Interviewer: The target is a bacterial helix-turn-helix family protein: MQVRIKEIMVEKGVSSVSLADTIGVSKVTVSNLINNKTMPSVETLEKIASALDVPMWQLFASPVEVTDKSELTALIQYKENFYKADTIEELENIVAKIKVK

The starting binder is an antibody Fv, with heavy and light chains: VH: EVQLQQSGPELEKPGASVKISCKASGYDFIYGFLNWVKQSNGKSLEWIGNIEPYTGKTSYNQKFKGRATLTVDKSSSTAYMQLKSLTSEDSAVYYCARGDLITDVIDYWGQGTTLTVSS VL: DIQMTQSPASLSASVGETVTITCRASKNSEFYVAWYQQKQGKSPQLLVYNANNLAEGVPSRFSGSGSGTQFSLKINSLQPEDFGSYYCQHDVMYPLTFGGGTKLEIK

Where do they meet?

Designer: On a helical patch of the target, including Val10, the Gly13 to Ser15 loop, Ser16 to Ser18, Lys27 and Val28. Heavy CDR3 lies along the loop, while heavy Asp104 and light Asp91 form salt bridges with Lys27. I label binder residues heavy or light, numbered sequentially along each chain; unlabelled ones are the target's. All structures and binding effects here are computed, with nothing measured in a laboratory.

Interviewer: What does heavy p.Glu52His do?

Designer: The modelled interface improves. The glutamate hydrogen-bonds to Ser18, whereas the histidine rests against Gly13, whose lack of a side chain may suit a flat ring. Heavy Lys57 loses its hydrogen bonds, but heavy Ile102 gains a backbone bond with Ser16, and light Tyr94 bonds to Ser15. This becomes the parent sequence, on which further steps build.

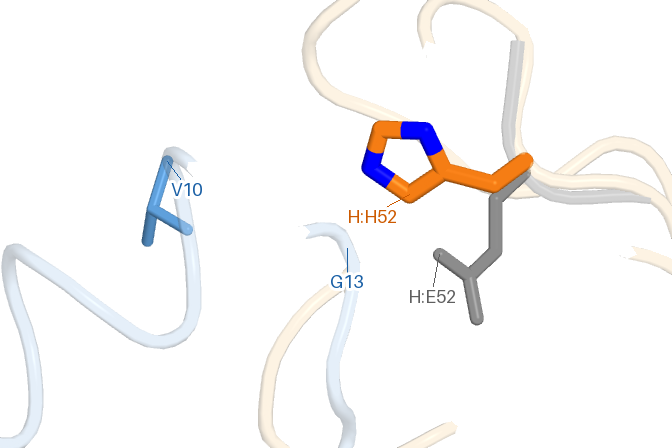
Heavy p.Glu52His near Val10 and Gly13, with the old side chain gray, the new one orange and target residues blue. Here and below, any dashes link polar atoms that lie close in one sampled model; the discussion ignores those that don't recur across predictions.

Interviewer: How about heavy p.Leu101His and p.Thr103Asn with light p.Tyr32Arg?

Designer: That is expected to be a much weaker binder, so we drop it. In the parent sequence, heavy Thr103 bonds to Lys27 through its backbone, and light Tyr32 lies against Lys27 and Val28. The variant has no reliable pose. Arginine might repel Lys27, but the mutations cannot be separated.

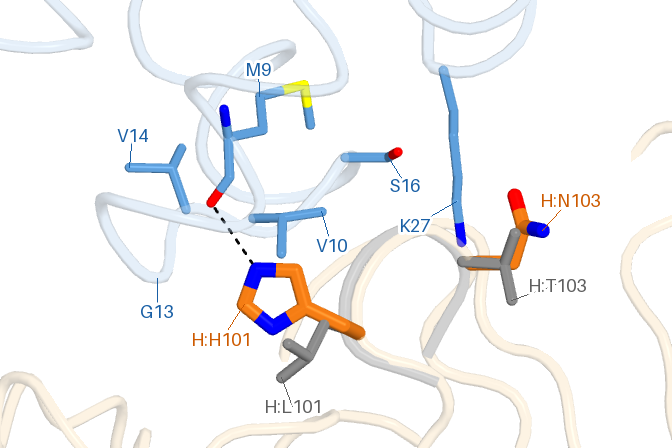
Heavy p.Leu101His and p.Thr103Asn with Val10, Gly13, Val14, Ser16 and Lys27.

Interviewer: And light p.Asp91Leu alone?

Designer: It is predicted to be harmful and is not kept. Leucine cannot replace the aspartate's salt bridge with Lys27, which probably explains why the pose becomes uncertain.

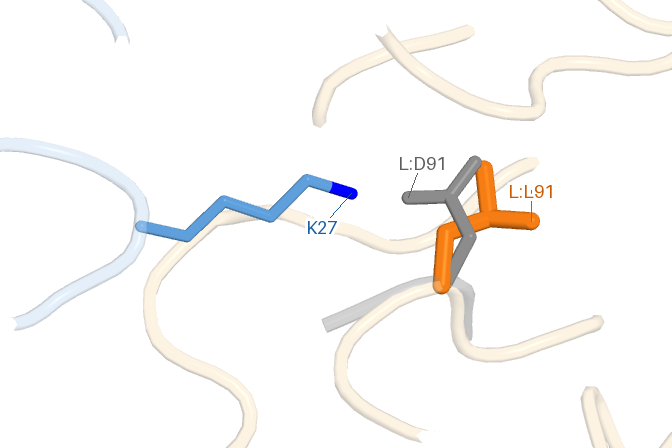
Light p.Asp91Leu beside Lys27.

Interviewer: What happens with light p.Tyr94Gln?

Designer: The modelled interface deteriorates, so the tyrosine stays. Glutamine still touches Val17 but lacks the hydrogen bond to Ser15. New contacts elsewhere do not compensate, perhaps because the ring covers Val17 better.

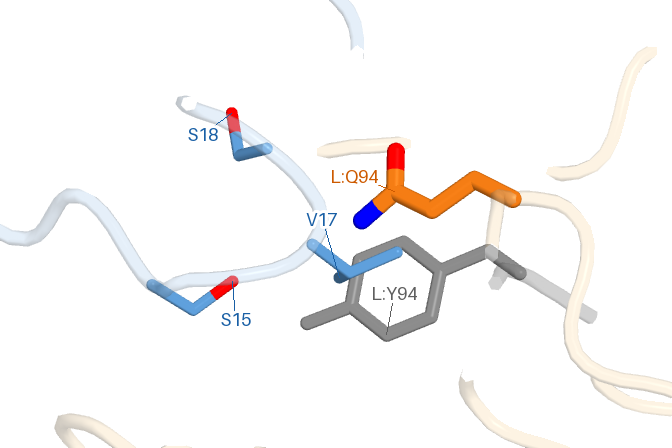
Light p.Tyr94Gln with Ser15, Val17 and Ser18.

Interviewer: Take heavy p.Tyr31Trp and p.His52Ile with light p.Phe31Leu.

Designer: We expect a weaker binder and keep the parent sequence. The original heavy residues sit against Val10 and Gly13, and light Phe31 grazes Val28. With no dependable pose for the variant, the cause remains unclear.

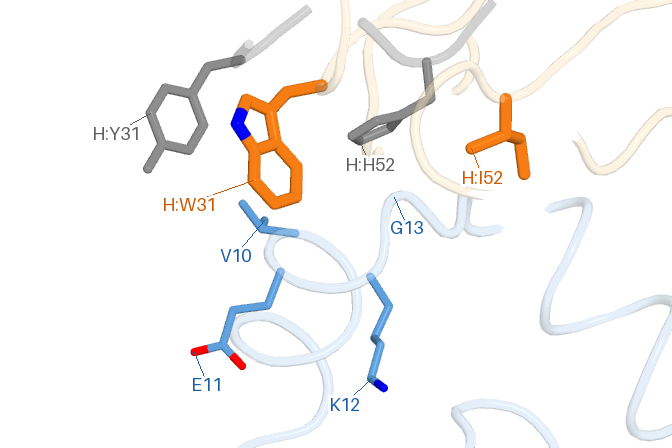
Heavy p.His52Ile and p.Tyr31Trp near Val10 to Gly13.

Interviewer: Suppose heavy p.Tyr31Trp and light p.Phe31Leu come with light p.Tyr32Gly.

Designer: The trio is predicted to be harmful and is set aside. Tryptophan preserves the Val10 contact, but neither new light residue holds steadily to the target. Removing the ring that covers Lys27 and Val28 is a plausible cost.

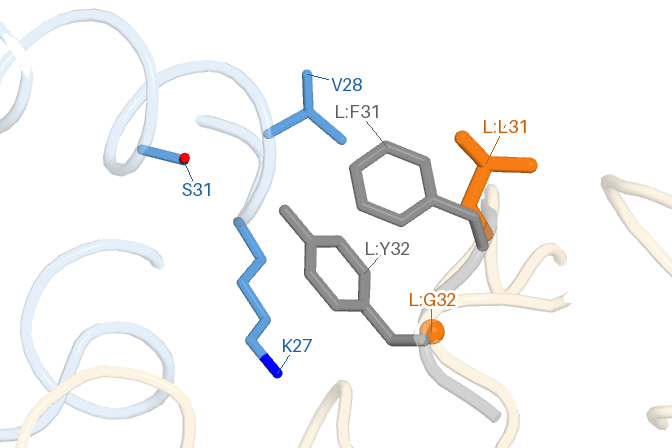
Light p.Tyr32Gly and p.Phe31Leu with Lys27, Val28 and Ser31.

Interviewer: What about heavy p.Tyr31Phe, p.Lys57Asp and p.Thr103Asp?

Designer: The modelled interface deteriorates, and none carries forward. Heavy Tyr31 meets Val10, heavy Lys57 only skims Lys12 and Val14, and heavy Thr103 bonds to Lys27. Acids near target lysines might seem attractive, but no trustworthy pose emerges to explain the result.

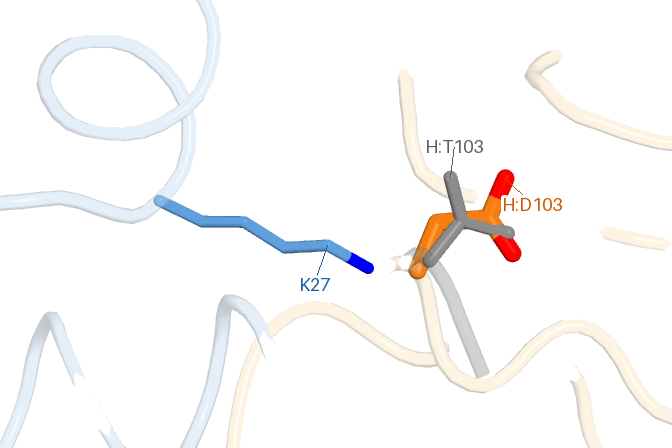
Heavy p.Thr103Asp beside Lys27.

Interviewer: And heavy p.Thr103Ala with light p.Glu30Phe?

Designer: This pair is predicted to be very harmful, so we discard it. The threonine bonds to Lys27 and the glutamate leans on Val28; after mutation, the binder cannot be placed with confidence. Alanine retains the bonding backbone, so altered loop shape or the bulky phenylalanine may be responsible.

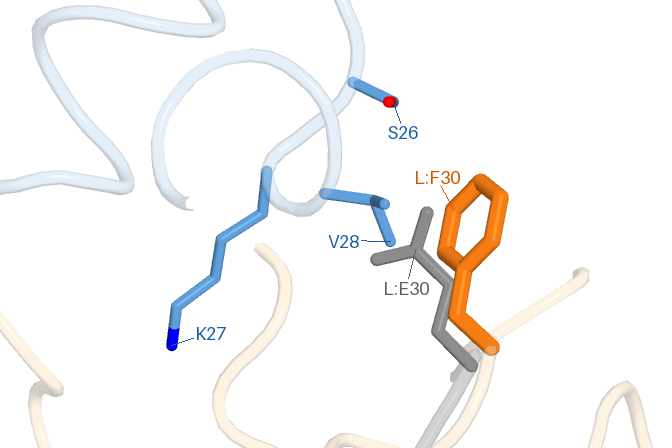
Light p.Glu30Phe near Ser26, Lys27 and Val28.

Interviewer: How do light p.Glu30Asn and p.Val92Asp fare?

Designer: They are expected to give a weaker binder and are not adopted. Asparagine keeps the Val28 contact, and aspartate, like valine, only brushes Val17 and Lys27. Heavy Asp104 even gains contact with Val17, so the contacts do not explain the decline.

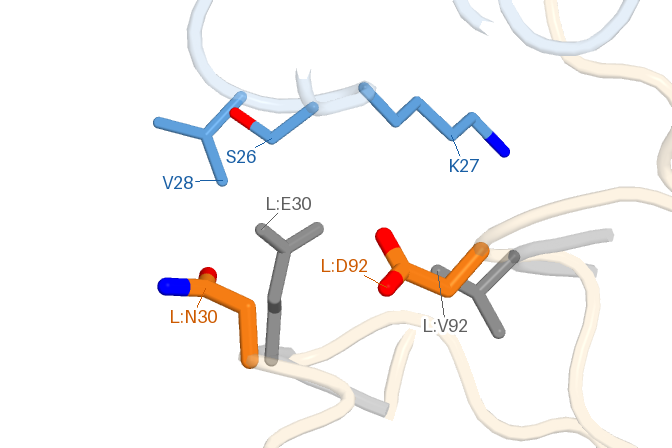
Light p.Glu30Asn and p.Val92Asp with Ser26, Lys27 and Val28.

Interviewer: Consider heavy p.Tyr31Arg with light p.Phe31Tyr and p.Tyr32Phe.

Designer: The modelled interface improves, and all three enter the parent sequence. Heavy Arg31 makes less contact with Val10 than tyrosine does, but light Tyr31 settles against Val28, and light Phe32 still covers Lys27 and Val28. Two rings around an exposed valine could explain the gain, though no mutation is isolated.

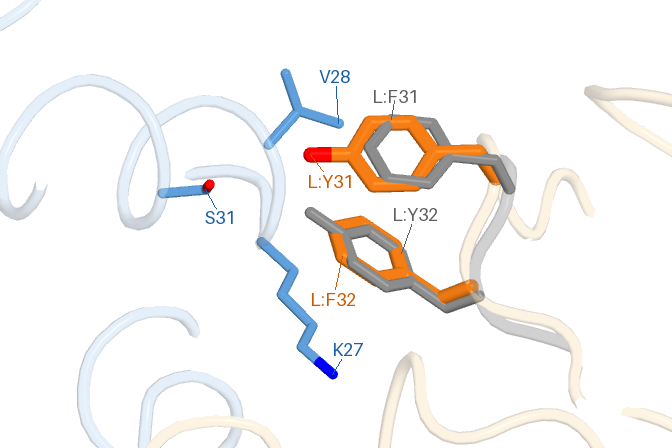
Light p.Tyr32Phe and p.Phe31Tyr with Lys27, Val28 and Ser31.

Interviewer: What does heavy p.Asp104Arg do?

Designer: It is expected to be a far weaker binder, with no credible pose, so the aspartate remains. That small acid hydrogen-bonds to Ser15 and lies near Lys27, where a long, positive side chain probably brings crowding and repulsion.

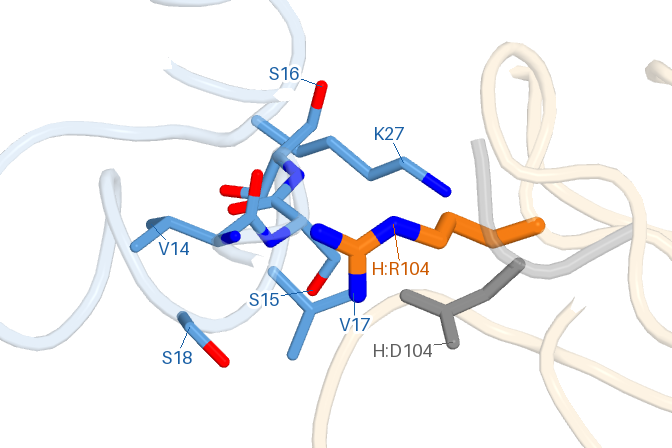
Heavy p.Asp104Arg laid onto the earlier pose, with Val14 to Ser18 and Lys27.

Interviewer: And heavy p.Arg31Lys with heavy p.Phe33Thr?

Designer: The modelled interface improves greatly, giving a new parent sequence. Lysine restores packing against Val10, while threonine largely gives up the phenylalanine's contact with Ser15. Heavy His52 trades Gly13 for Val14 and a hydrogen bond to Ser15, and heavy Tyr54 meets Lys12. Light Tyr31 leaves Val28, and heavy Ile102 loses one backbone bond with Ser16. The smaller threonine may make room for the histidine, but the credit belongs to the pair.

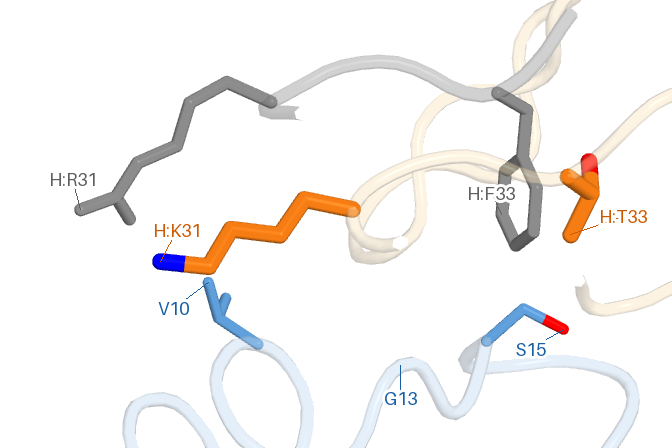
Heavy p.Phe33Thr and p.Arg31Lys with Val10, Gly13 and Ser15.

Interviewer: What of light p.Ser29Val and p.Val92Asp?

Designer: They are predicted to be harmless but bring no gain, so the parent sequence stands. Before and after, light position 29 has no lasting target contact, and light position 92 merely grazes Val17 and Lys27.

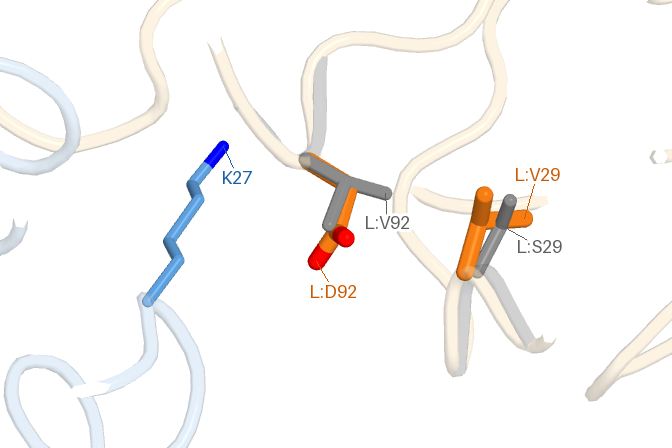
Light p.Val92Asp and p.Ser29Val, shown with Lys27.

Interviewer: How about heavy p.Ile102Leu with light p.Tyr31Phe?

Designer: We expect a weaker binder and keep neither. Leucine retains the Lys6 and Val10 contacts, adding Met9 and another backbone bond with Ser16. Phenylalanine, however, lacks the hydroxyl through which light Tyr31 now bonds to the target's Ser31. Either that loss or the leucine's different shape could matter.

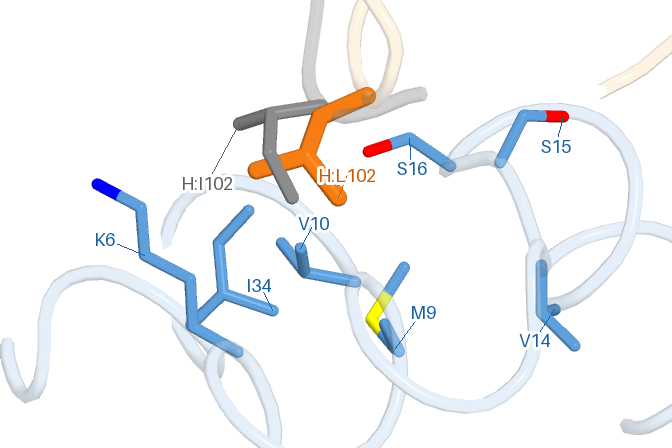
Heavy p.Ile102Leu among Lys6, Met9, Val10, Ser16 and Ile34.

Interviewer: Take heavy p.Ile30Leu with light p.Tyr31Arg and p.Met93Arg.

Designer: The modelled interface is about equally good, and we retain the parent sequence. Heavy position 30 still skims Gly13, and light position 93 skims Val17. Light Arg31 also loses the bond to the target's Ser31, suggesting that this bond is not essential.

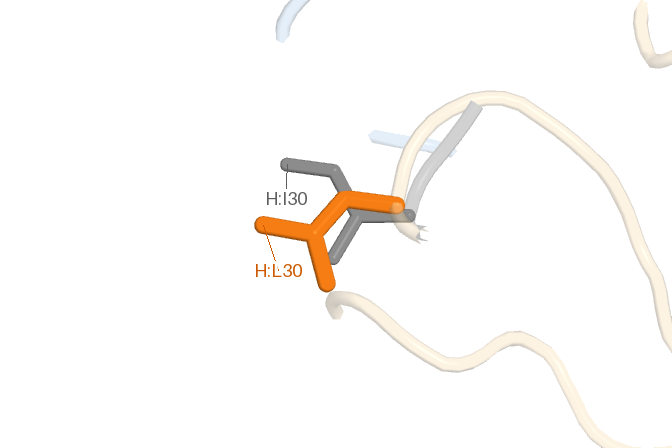
Heavy p.Ile30Leu, with no target residue close enough to be drawn.

Interviewer: And heavy p.Ile30Leu with light p.Phe32Tyr and p.Asp91Pro?

Designer: That is predicted to be severely harmful and is dropped. The parent sequence holds Lys27 with light Phe32 and light Asp91, whereas the variant finds no convincing pose. Proline is the likeliest cause, since it removes the salt bridge and constrains the backbone, and the other two residues appear in tolerated designs.

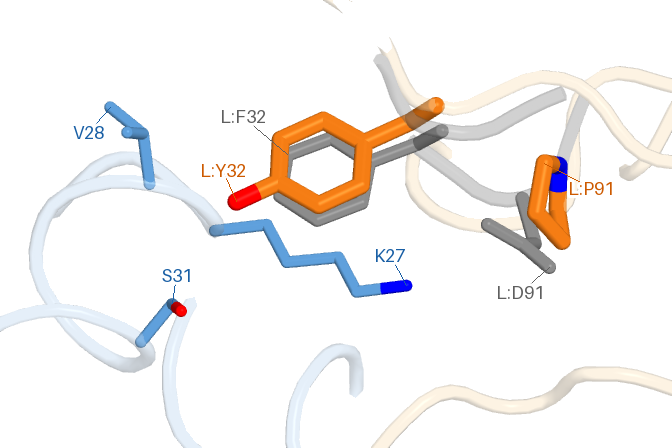
Light p.Phe32Tyr and p.Asp91Pro laid onto the earlier pose, with Lys27, Val28 and Ser31.

Interviewer: What happens with heavy p.Asp104Gly?

Designer: The modelled interface deteriorates sharply, so we keep the aspartate. It bonds to Ser15 and the Val17 backbone and forms a salt bridge with Lys27; glycine makes no steady contact. The pose shifts, and heavy His52 loses Val14 and Ser15. Since both arginine and glycine fare badly, the carboxylate itself seems to be an anchor.

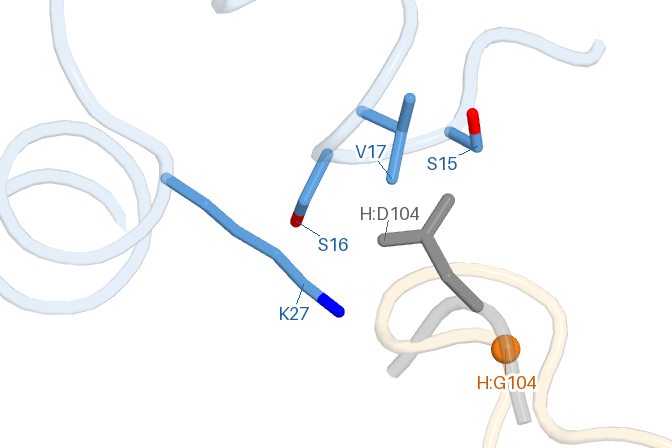
Heavy p.Asp104Gly with Ser15, Ser16, Val17 and Lys27.

Interviewer: What about heavy p.Tyr54Ala with light p.Val92Asp and p.Leu96Phe?

Designer: This is expected to be a stronger binder, and all three join the parent sequence. Alanine gives up most of the Lys12 contact, light Asp92 stays peripheral, and light Tyr94 loses its bond to Ser15. Light Phe96 reaches Val17, which the leucine does not steadily touch. That hydrophobic contact may drive the gain, although it is never tested alone.

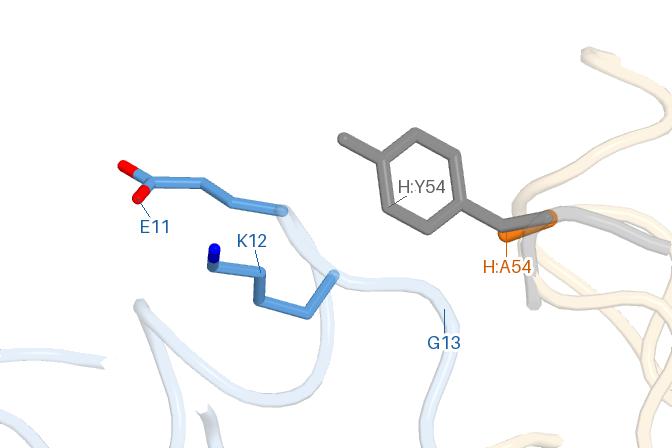
Heavy p.Tyr54Ala near Glu11, Lys12 and Gly13.

Interviewer: Which design comes out best overall?

Designer: The one from that step, expected to be a much stronger binder than the start, with a confidently modelled interface. It carries heavy p.Tyr31Lys, p.Phe33Thr, p.Glu52His and p.Tyr54Ala, and light p.Phe31Tyr, p.Tyr32Phe, p.Val92Asp and p.Leu96Phe.

Its sequence is: VH: EVQLQQSGPELEKPGASVKISCKASGYDFIKGTLNWVKQSNGKSLEWIGNIHPATGKTSYNQKFKGRATLTVDKSSSTAYMQLKSLTSEDSAVYYCARGDLITDVIDYWGQGTTLTVSS VL: DIQMTQSPASLSASVGETVTITCRASKNSEYFVAWYQQKQGKSPQLLVYNANNLAEGVPSRFSGSGSGTQFSLKINSLQPEDFGSYYCQHDDMYPFTFGGGTKLEIK

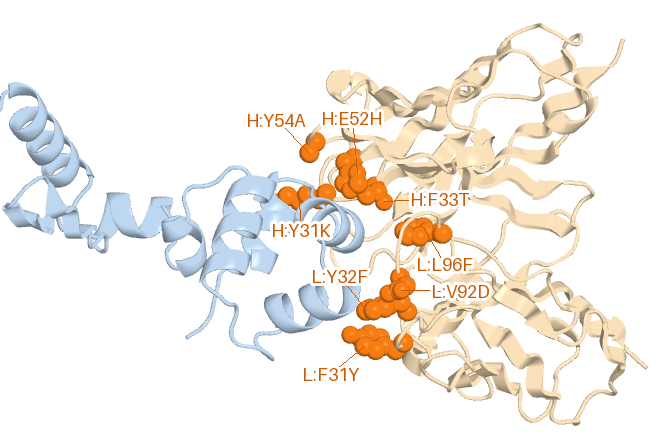
The final complex, with the target pale blue, the binder pale orange and side chains that differ from the start as orange spheres.

Interviewer: So what does this target want from a binder?

Designer: The predictions most clearly favor aspartates at heavy 104 and light 91, both pairing with Lys27, with the heavy one also bonding to Ser15 and the Val17 backbone. They favor keeping heavy Leu101, Ile102 and Thr103, whose backbone bonds to Ser16 and Lys27 while the first two side chains cover Lys6, Val10 and the loop. Histidine at heavy 52 suits Val14 and Ser15, alongside threonine at heavy 33 and lysine at heavy 31.

On the light chain, they favor an aromatic ring at 32 over Lys27 and Val28, and rings at 94 and 96 against Val17, although much of that evidence comes from combined mutations. Light 29, 92 and 93 appear tolerant. They argue against removing either anchoring acid, putting positive charge beside Lys27, or stripping the rings from light 32 and 94.